# Reshaping a nanobody surface against a RelE/ParE-family toxin

The most distinctive residue of this site is an isoleucine: an oily side chain on a strand, with an arginine just before it and another two places after. Acidic and oily helix residues complete the surface. The target is a RelE/ParE-family toxin of a type II toxin-antitoxin system, from Zoogloeaceae. Every structure here is modelled, and every ranking comes from computed scores, not from experiment.

Target sequence: MSTRVAVRITRNFERNLDEIETFLTHADVPDAFDRLLDELSEQVIPTLERHPDIGRDYLMRPTDSIEAQLKREAVIGLLNARDDSGNIREYVLKHYLILYLWLPESLHLLAIRHQRQLAFDLGRADPAS

Starting nanobody, the first parent: QVQLQESGGGLVQAGGSLRLSCVASGRSISRGLMVWFRQAPGKERKFVAAIWVKYTSYAESVKGRFTISRDNAKNTVHLQMNSLKPEDTAVYYCHSSGSYDDGDYWGKGTQVTVSS

The two are predicted to dock like this:
């Protein structure tokens, strides 16, 4: 009835948050990180739960450079996206961008970056060992 | 390696209360989405409650009776279950999600039995 998508938080999203916390602490503004967490938990997640289509389509956006297009293709490959049913979208905050995957009944927060960064950090594929 | 262990289940009369705990190891829960599910015999596993930072969510059938919370210092999630009903009888599982392709982590479950 009033079914919402189930929101999932990936380990990469958690890792990105740890990196942001470290940066803000070194910049002597740790309160900014607490405010980010409040915004994510009080506003962003509830909004995406109800309106998963609110973000911009990430894969269909035009790109201005071959480098940007190659990075987008690497994101698809790295995330092992199931292109038949998944929609990768970007949600815009004042200072941050959130990459998420929208599936029919679930939504996965994949990454978060500061708006001045050029690309999402999706992590390296680690050697199996 | 993420491991989850539930405790606090038992037998209780209708109208009573129980408090479940889920201790996590191998991962901090402070930034993870933690979820309680339950499964009655012969039924599919059903969502009960979730918590992330200040975000909480509840199944309609438990809203107002159950409260999810966490203790970051002990890396533990709790489910306070009040006004229990026979329909709440199930094995309760703690769950922690990875990426959409990493698979999920589940505890072994704790039995809750509510008698009338």
């Amino acid at each position: 009835m009033s079914t919402r998508v189930a929101v999932r938080i990936t380990r990469n999203f958690e890792r990105n948050l740890d990196e942001i916390e470290t940066f803000l602490t070194h910049a002597d503004v740790p309160d900014a990180f607490d405010r980010l967490l409040d915004e994510l938990s009080e506003q962003v997640i509830p909004t995406l739960e109800r309106h998963p289509d609110i973000g911009r389509d990430y894969l269909m956006r035009p790109t201005d450079s071959i480098e940007a297009q190659l990075k987008r293709e690497a994101v698809i490959g790295l995330l092992n996206a199931r292109d038949d049913s998944g929609n990768i979208r970007e949600y815009v905050l004042k200072h941050y961008l959130i990459l998420y995957l929208w599936l029919p009944e679930s939504l996965h927060l994949l990454a978060i970056r500061h708006q001045r960064q050029l690309a999402f950090d999706l992590g390296r594929a680690d050697p199996a060992s | 390696q993420v491991q989850l262990q539930e405790s606090g289940g038992g037998l209780v009369q209708a109208g009573g209360s129980l408090r479940l705990s889920c201790v996590a190891s191998g991962r901090s829960i402070s930034r993870g989405l933690m979820v309680w599910f339950r499964q009655a015999p012969g039924k599919e596993r059903k969502f009960v409650a979730a918590i992330w930072v200040k975000y909480t969510s509840y199944a309609e059938s438990v809203k107002g009776r159950f409260t999810i919370s966490r203790d970051n210092a002990k890396n533990t999630v709790h489910l306070q279950m009040n006004s229990l009903k026979p329909e709440d009888t199930a094995v309760y599982y703690c769950h922690s999600s990875g990426s959409y392709d990493d698979g999920d982590y589940w505890g072994k479950g704790t039995q809750v039995t509510v008698s009338s």

Numbering runs sequentially along each chain, not by an antibody scheme. The isoleucine is I9, between R8 and R11. In the starting model, the binder's W52 covers it, along with the target's L17, L40, S41 and I45. The binder's R31 pairs with D18 and E21, its K54 with D38 and E42, and its R27 with E14. Y55 lies over S41, I45 and P46 and hydrogen-bonds to E49, while Y100 rests on L79, L101 and H108. Each variant below is compared with the parent, the best design so far.

## 1. Mutations in all three loops

This variant carries R27→A and L33→Y in CDR1, Y55→E in CDR2 and D101→T in CDR3. It ranks far lower than the parent, which stays. The parent's R27 pairs with the target's E14, L33 touches I9, and Y55 hydrogen-bonds to E49; D101 has no steady partner. The model finds no reliable placement for the variant, so its new contacts are unknown. One likely contribution is E55, which would bring a negative charge towards the target's acidic E49, but four mutations share the result.

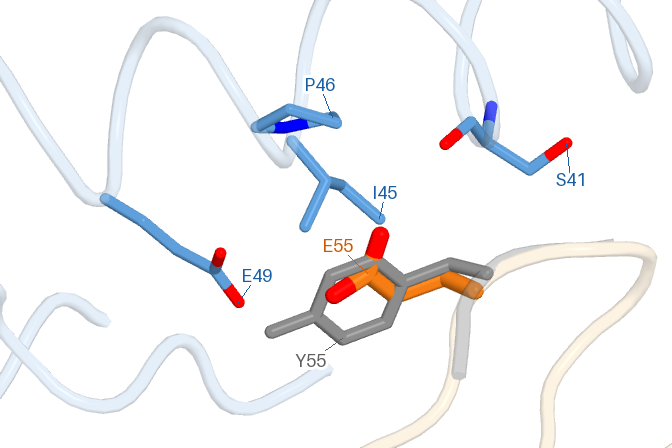
Close-up of Y55→E, with the old side chain in gray, the new one in orange and the target's S41, I45, P46 and E49 in blue. Only one of the repeated predictions is pictured each time, with dashes for its possible hydrogen bonds; the text counts only contacts that most of the models share.

## 2. Glycine in, glycine out

The mutations are L33→E, V53→G, G98→D and Y100→E. By the score the variant is inferior, though less drastically than the previous one, and the parent is kept. The binder shifts on the target. E33 gains a salt bridge with R8, but G53 loses most of V53's contact with S41, and R27 loses its salt bridge with E14. Y100 had rested on L79, L101 and H108; E100 now lies near D18. Repulsion between those two acids probably contributes, though the shift blurs each mutation's share.

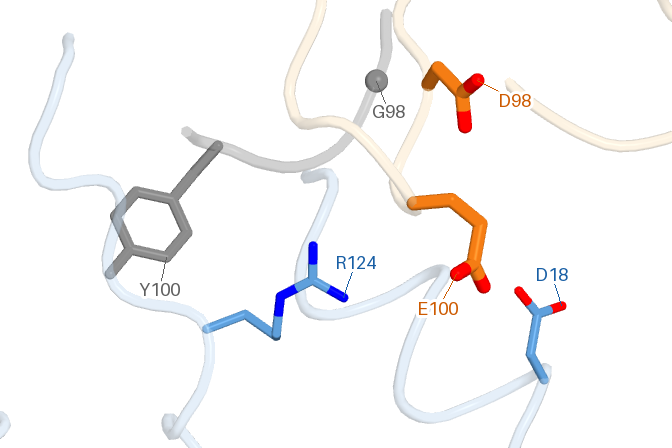
Close-up of Y100→E and G98→D, with the old binder laid onto the new pose and the target's D18 and R124 drawn.

## 3. Two neighbours in CDR2

W52→I and K54→R are made together. The pair is predicted to bind far worse, so the parent remains. W52 covers the target's I9, L17, L40, S41 and I45; K54 pairs with D38 and E42, and its backbone hydrogen-bonds to S41. No trustworthy pose emerges to show what replaces these contacts. Arginine keeps lysine's positive charge and isoleucine is still oily, so the contacts alone do not explain so large a drop.

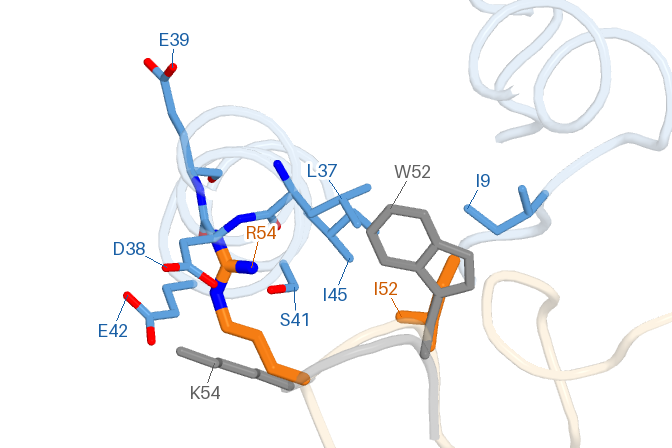
Close-up of W52→I and K54→R, laid onto the earlier design's pose, with the target's I9, L37, D38, E39, S41, E42 and I45 drawn.

## 4. Position 52 with position 57

Here W52→I is joined by S57→N. The variant ranks far lower, and the parent does not change. S57 makes only slight contact with the target's E49, whereas W52 has the broad oily contact around I9. The loss of tryptophan's larger surface may matter more than the change at 57, but the modelled placement is too uncertain to test this.

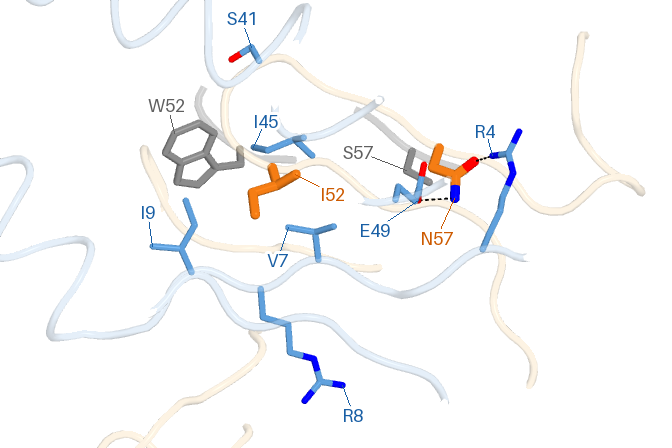
Close-up of W52→I and S57→N, with the target's R4, V7, R8, I9, S41, I45 and E49 drawn.

## 5. One CDR1 mutation and two in CDR2

R31→Y, V53→I and K54→R go in together. Against the parent, which is retained, the variant is far inferior by the score. R31 forms salt bridges with the target's D18 and E21 and lies against F33; V53 touches S41; K54 pairs with D38 and E42. Tyrosine gives up R31's charge, while the other two changes are conservative. With no dependable pose, the contacts cannot say which mutation, or which combination, is responsible.

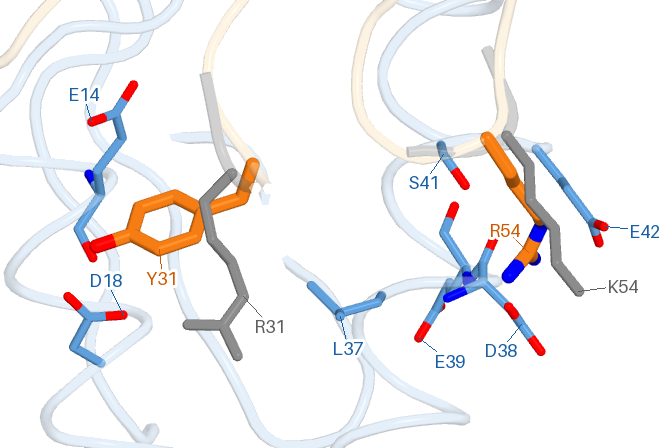
Close-up of R31→Y and K54→R, laid onto the earlier design's pose, with the target's E14, D18, L37, D38, E39, S41 and E42 drawn.

## 6. Position 54 with the start of CDR3

This variant combines K54→R with G98→A and S99→E. It is predicted to bind far worse, leaving the parent in place. In the parent, G98 and S99 only graze the target near T10 and R11, while K54 pairs with D38 and E42. The model does not settle on a placement. Charge offers no ready explanation: R54 stays positive, and an acid at 99 might even be expected to suit R11.

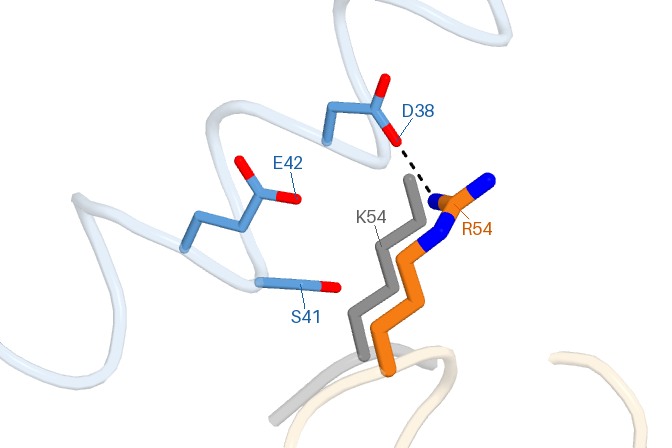
Close-up of K54→R, with the target's D38, S41 and E42 drawn.

## 7. Two aromatic replacements

L33→W and K54→F are the mutations. The result ranks far below the parent, which carries on. L33 is a modest contact on the target's I9, and K54 is the positive partner of D38 and E42. No confident arrangement is modelled for either new side chain. Phenylalanine cannot replace lysine's charge beside two acids, which probably accounts for part of the loss; the bulk of W33 may add to it.

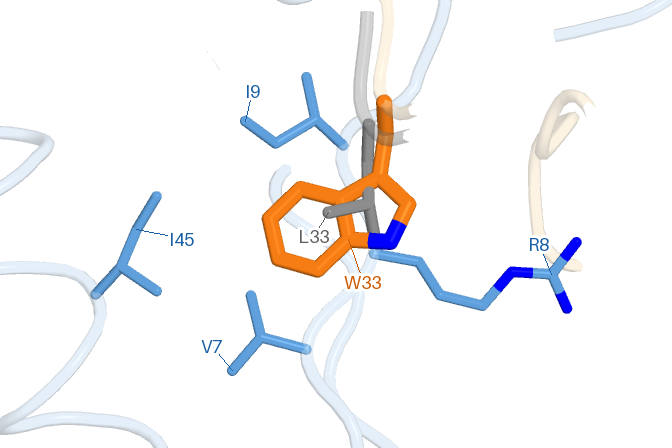
Close-up of L33→W, with the target's V7, R8, I9 and I45 drawn.

## 8. Four mutations across CDR1 and CDR2

R31→H, W52→I, V53→Q and K54→R make up this variant. The score places it far lower, and the parent holds. Together these positions contact much of the helical surface: R31 meets D18, E21 and F33, W52 spans I9 to I45, V53 touches S41, and K54 meets D38 and E42. The variant's own contacts cannot be read with confidence. So many changes at once leave the cause open.

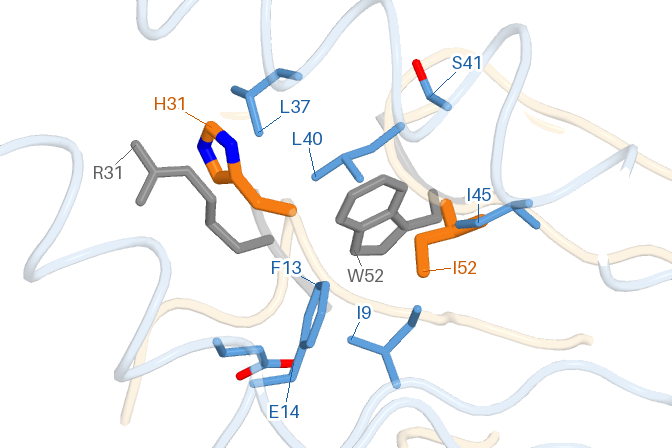
Close-up of W52→I and R31→H, laid onto the earlier design's pose, with the target's I9, F13, E14, L37, L40, S41 and I45 drawn.

## 9. Larger side chains in CDR3

S99→L and Y100→W are tried as a pair. The variant is predicted to bind far worse than the parent, which stays. S99 merely grazes the target's T10 and R11, while Y100 rests on L79, L101 and H108. Both replacements are bulkier, so crowding is a plausible reason, but without a reliable pose it cannot be confirmed.

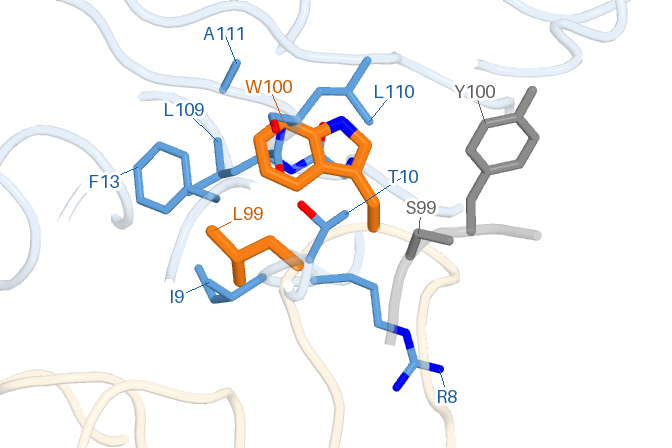
Close-up of Y100→W and S99→L, laid onto the earlier design's pose, with the target's R8, I9, T10, F13, H108, L109, L110 and A111 drawn.

## 10. Small steps in CDR1 and CDR2

G32→A, V53→I and K54→R are combined. This variant ranks higher and becomes the new parent. V53 had touched the target's S41; I53 now lies against L37, an oily match that may help. R54 keeps the salt bridge with D38 and the backbone hydrogen bond to S41, but gives up E42. A32 makes little contact, as G32 did. Elsewhere, W52 reaches F13 and G98 gains a backbone hydrogen bond to R8. The three mutations share the credit.

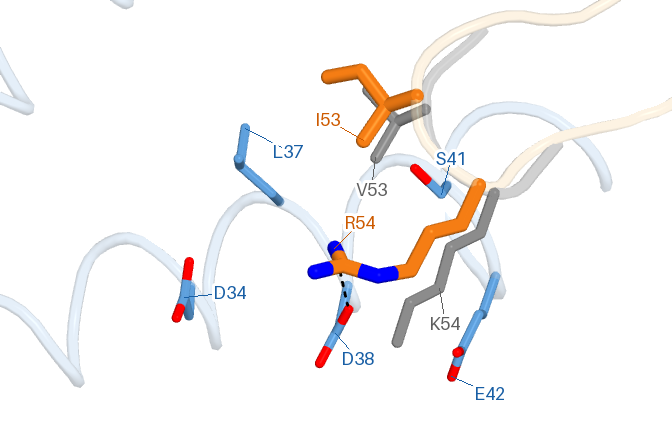
Close-up of K54→R and V53→I, with the target's D34, L37, D38, S41 and E42 drawn.

## 11. Tyrosine in CDR1, isoleucine in CDR3

The mutations are R31→Y, T56→I, S97→A and Y100→I. By the score the variant is superior, and it takes over as parent. Y31 gives up the salt bridges with D18 and E21 but lies against E14, L17, D18 and F33 and hydrogen-bonds to E21. I100 contacts R82, H108 and L110. A97 loses S97's hydrogen bond to R8, and I56, like T56, has no steady contact. R54 also gains a salt bridge with D34. Tyrosine's mix of ring and polar group may suit this oily and acidic patch, though the gain belongs to the set.

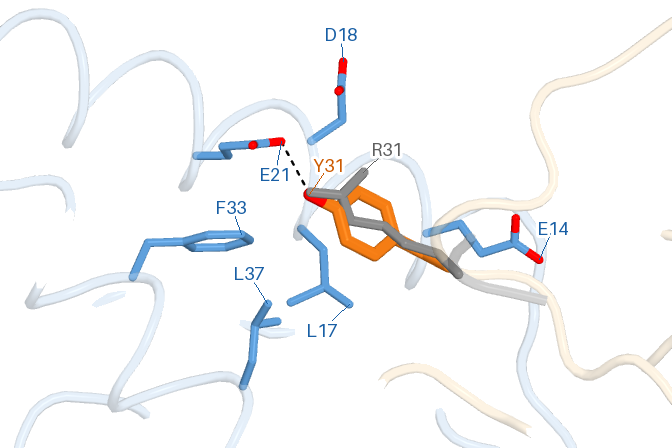
Close-up of R31→Y, with the target's E14, L17, D18, E21, F33 and L37 drawn.

## 12. Shorter or more polar replacements

L33→I, W52→V, G98→Q and I100→T are introduced together. The variant ranks far lower, and the parent is unchanged. W52 currently covers the target's I9, F13, L40 and I45, while I100 lies against R82, H108 and L110. G98 contributes a backbone hydrogen bond to R8. The new interface is not confidently modelled. Swapping oily I100 for polar threonine beside L110 is one plausible cost among four changes.

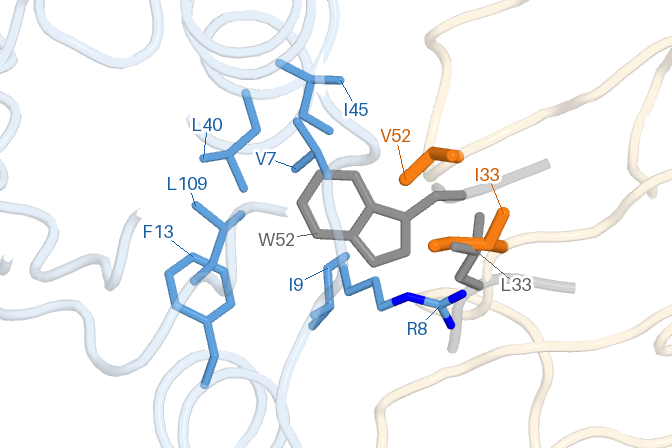
Close-up of W52→V and L33→I, with the target's V7, R8, I9, F13, L40, I45 and L109 drawn.

## 13. Two tyrosines replaced

Y31→G and Y55→S are made together. The pair is predicted to bind far worse, so the parent is kept. G31 hardly reaches the target, losing Y31's contacts with L17, D18 and F33 and its hydrogen bond to E21. S55 still touches S41 but loses I45 and the hydrogen bond to E49. The pose also shifts. Losing two large aromatic side chains probably removes too much contact, though the two losses cannot be separated.

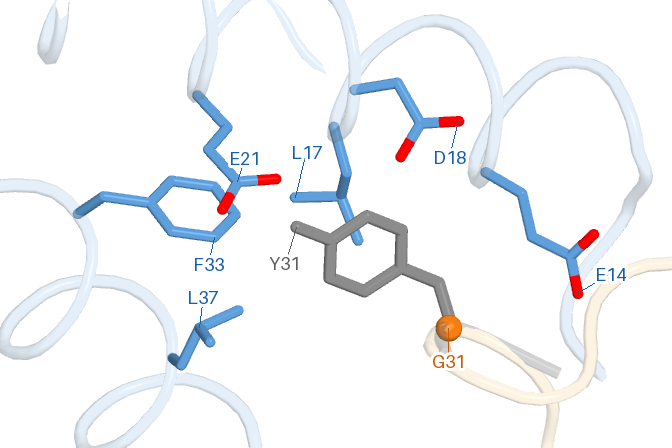
Close-up of Y31→G, with the target's E14, L17, D18, E21, F33 and L37 drawn.

## 14. Position 52 with position 28

S28→T accompanies W52→I. The variant ranks higher and becomes the parent. T28, like S28, only brushes the target's E14. W52 had covered I9, F13, L40 and I45; I52 instead contacts V7, R8, I9 and I45, and I53 now reaches I9 and L40 too. Y31 gains L37 but loses its hydrogen bond to E21. A compact oily side chain may suit the strand around I9. The same W52→I appears in three far weaker variants of the starting design, so its effect seems to depend on the surrounding sequence.

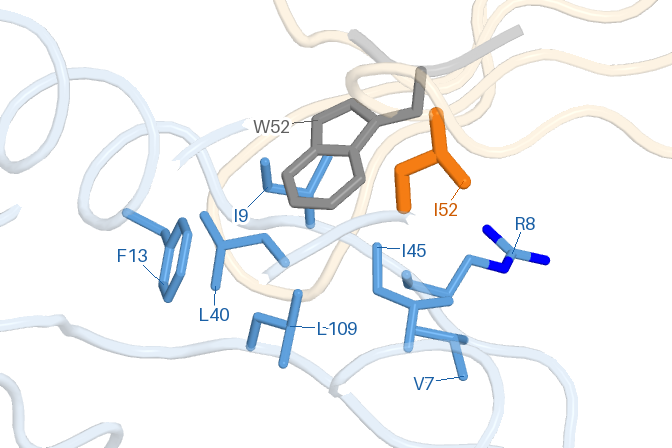
Close-up of W52→I, with the target's V7, R8, I9, F13, L40, I45 and L109 drawn.

## 15. Two phenylalanines in CDR2

I53→F and Y55→F are paired. Despite added contacts, the variant is far inferior by the score, and the parent stays. F53 extends from the target's I9 and L40 to F13, L17 and I45, but loses L37. F55 still covers S41, I45 and P46 but loses the hydrogen bond to E49, as expected without tyrosine's hydroxyl. The backbone hydrogen bond to S41 also goes, and I52 lets go of V7 and R8. Either mutation could be behind the drop.

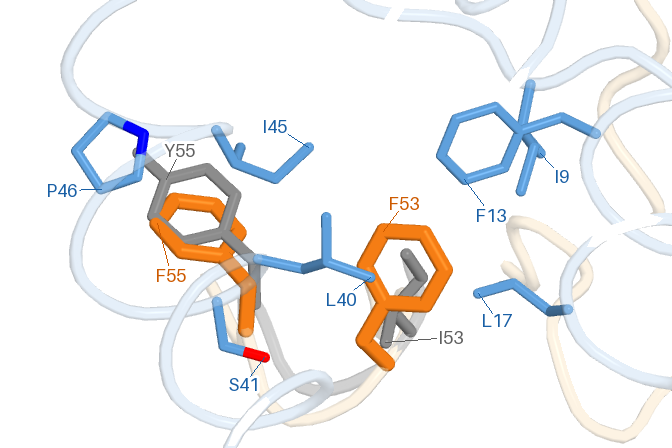
Close-up of I53→F and Y55→F, with the target's I9, F13, L17, L40, S41, I45 and P46 drawn.

## 16. Four mutations from CDR1 to CDR3

Y31→I, L33→I, I52→F and D104→Y are combined. The variant ranks far lower, leaving the parent as it is. Y31 lies against the target's E14, L17, F33 and L37, and I52 against V7, R8, I9 and I45; L33 and D104 make only light contact. The model gives no dependable new pose, and nothing in the old contacts singles out one mutation.

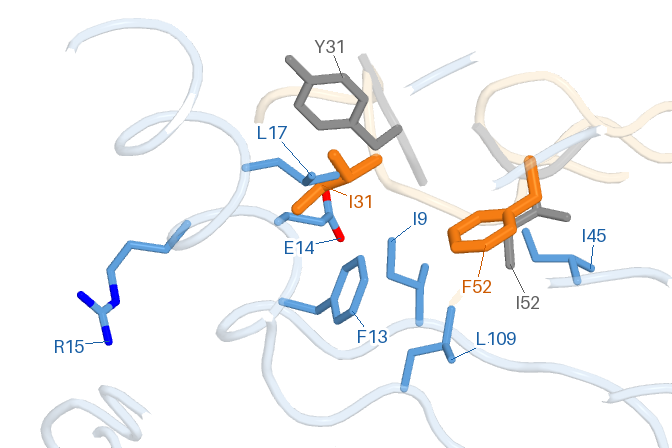
Close-up of I52→F and Y31→I, laid onto the earlier design's pose, with the target's I9, F13, E14, R15, L17, I45 and L109 drawn.

## The best design

The best design overall is variant 14, which ranks far higher than the starting nanobody and has a confidently modelled interface.

Final nanobody: QVQLQESGGGLVQAGGSLRLSCVASGRTISYALMVWFRQAPGKERKFVAAIIIRYISYAESVKGRFTISRDNAKNTVHLQMNSLKPEDTAVYYCHSAGSIDDGDYWGKGTQVTVSS

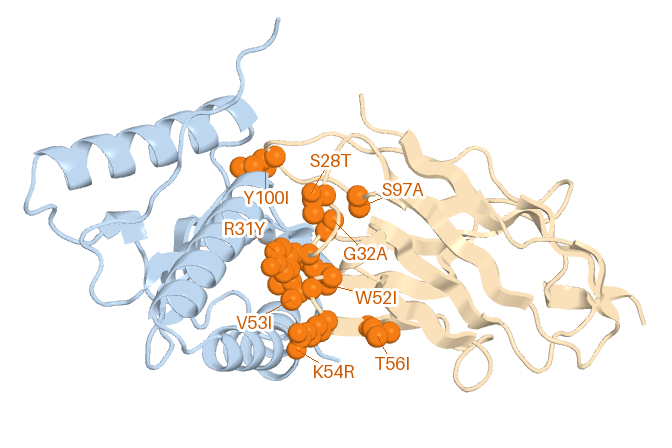
The whole final complex, with the target in pale blue, the binder in pale orange and the side chains that differ from the start as orange spheres.

## What this target wants from a binder

The predictions favor an oily CDR2 centre flanked by matched charges. At 52 and 53, isoleucines cover I9 and its oily neighbours, although both also occur in failed combinations on the starting design. Valine or phenylalanine at 52, and glycine, glutamine or phenylalanine at 53, appear only in lower-ranked sets. Position 54 wants a positive charge facing D34 and D38.

Tyrosine is favored at 31, against E14, L17, F33 and L37, and at 55, where it combines contact with S41, I45 and P46 with a hydrogen bond to E49. Every replacement of Y55 ranks far lower, always alongside another mutation.

In CDR3, isoleucine at 100 suits H108 and L110, while glutamate, tryptophan and threonine all sit in weaker sets. G98 and S99 are best left small, and D101 and D102 acidic, where they meet R11. R27 is worth keeping opposite E14, as is L33, whose four replacements all fall in lower-ranked sets. The main things to avoid are acids near D18 or E49 and the loss of positive charge near D38. Since nearly every lesson comes from combined mutations, each is a lead to test singly.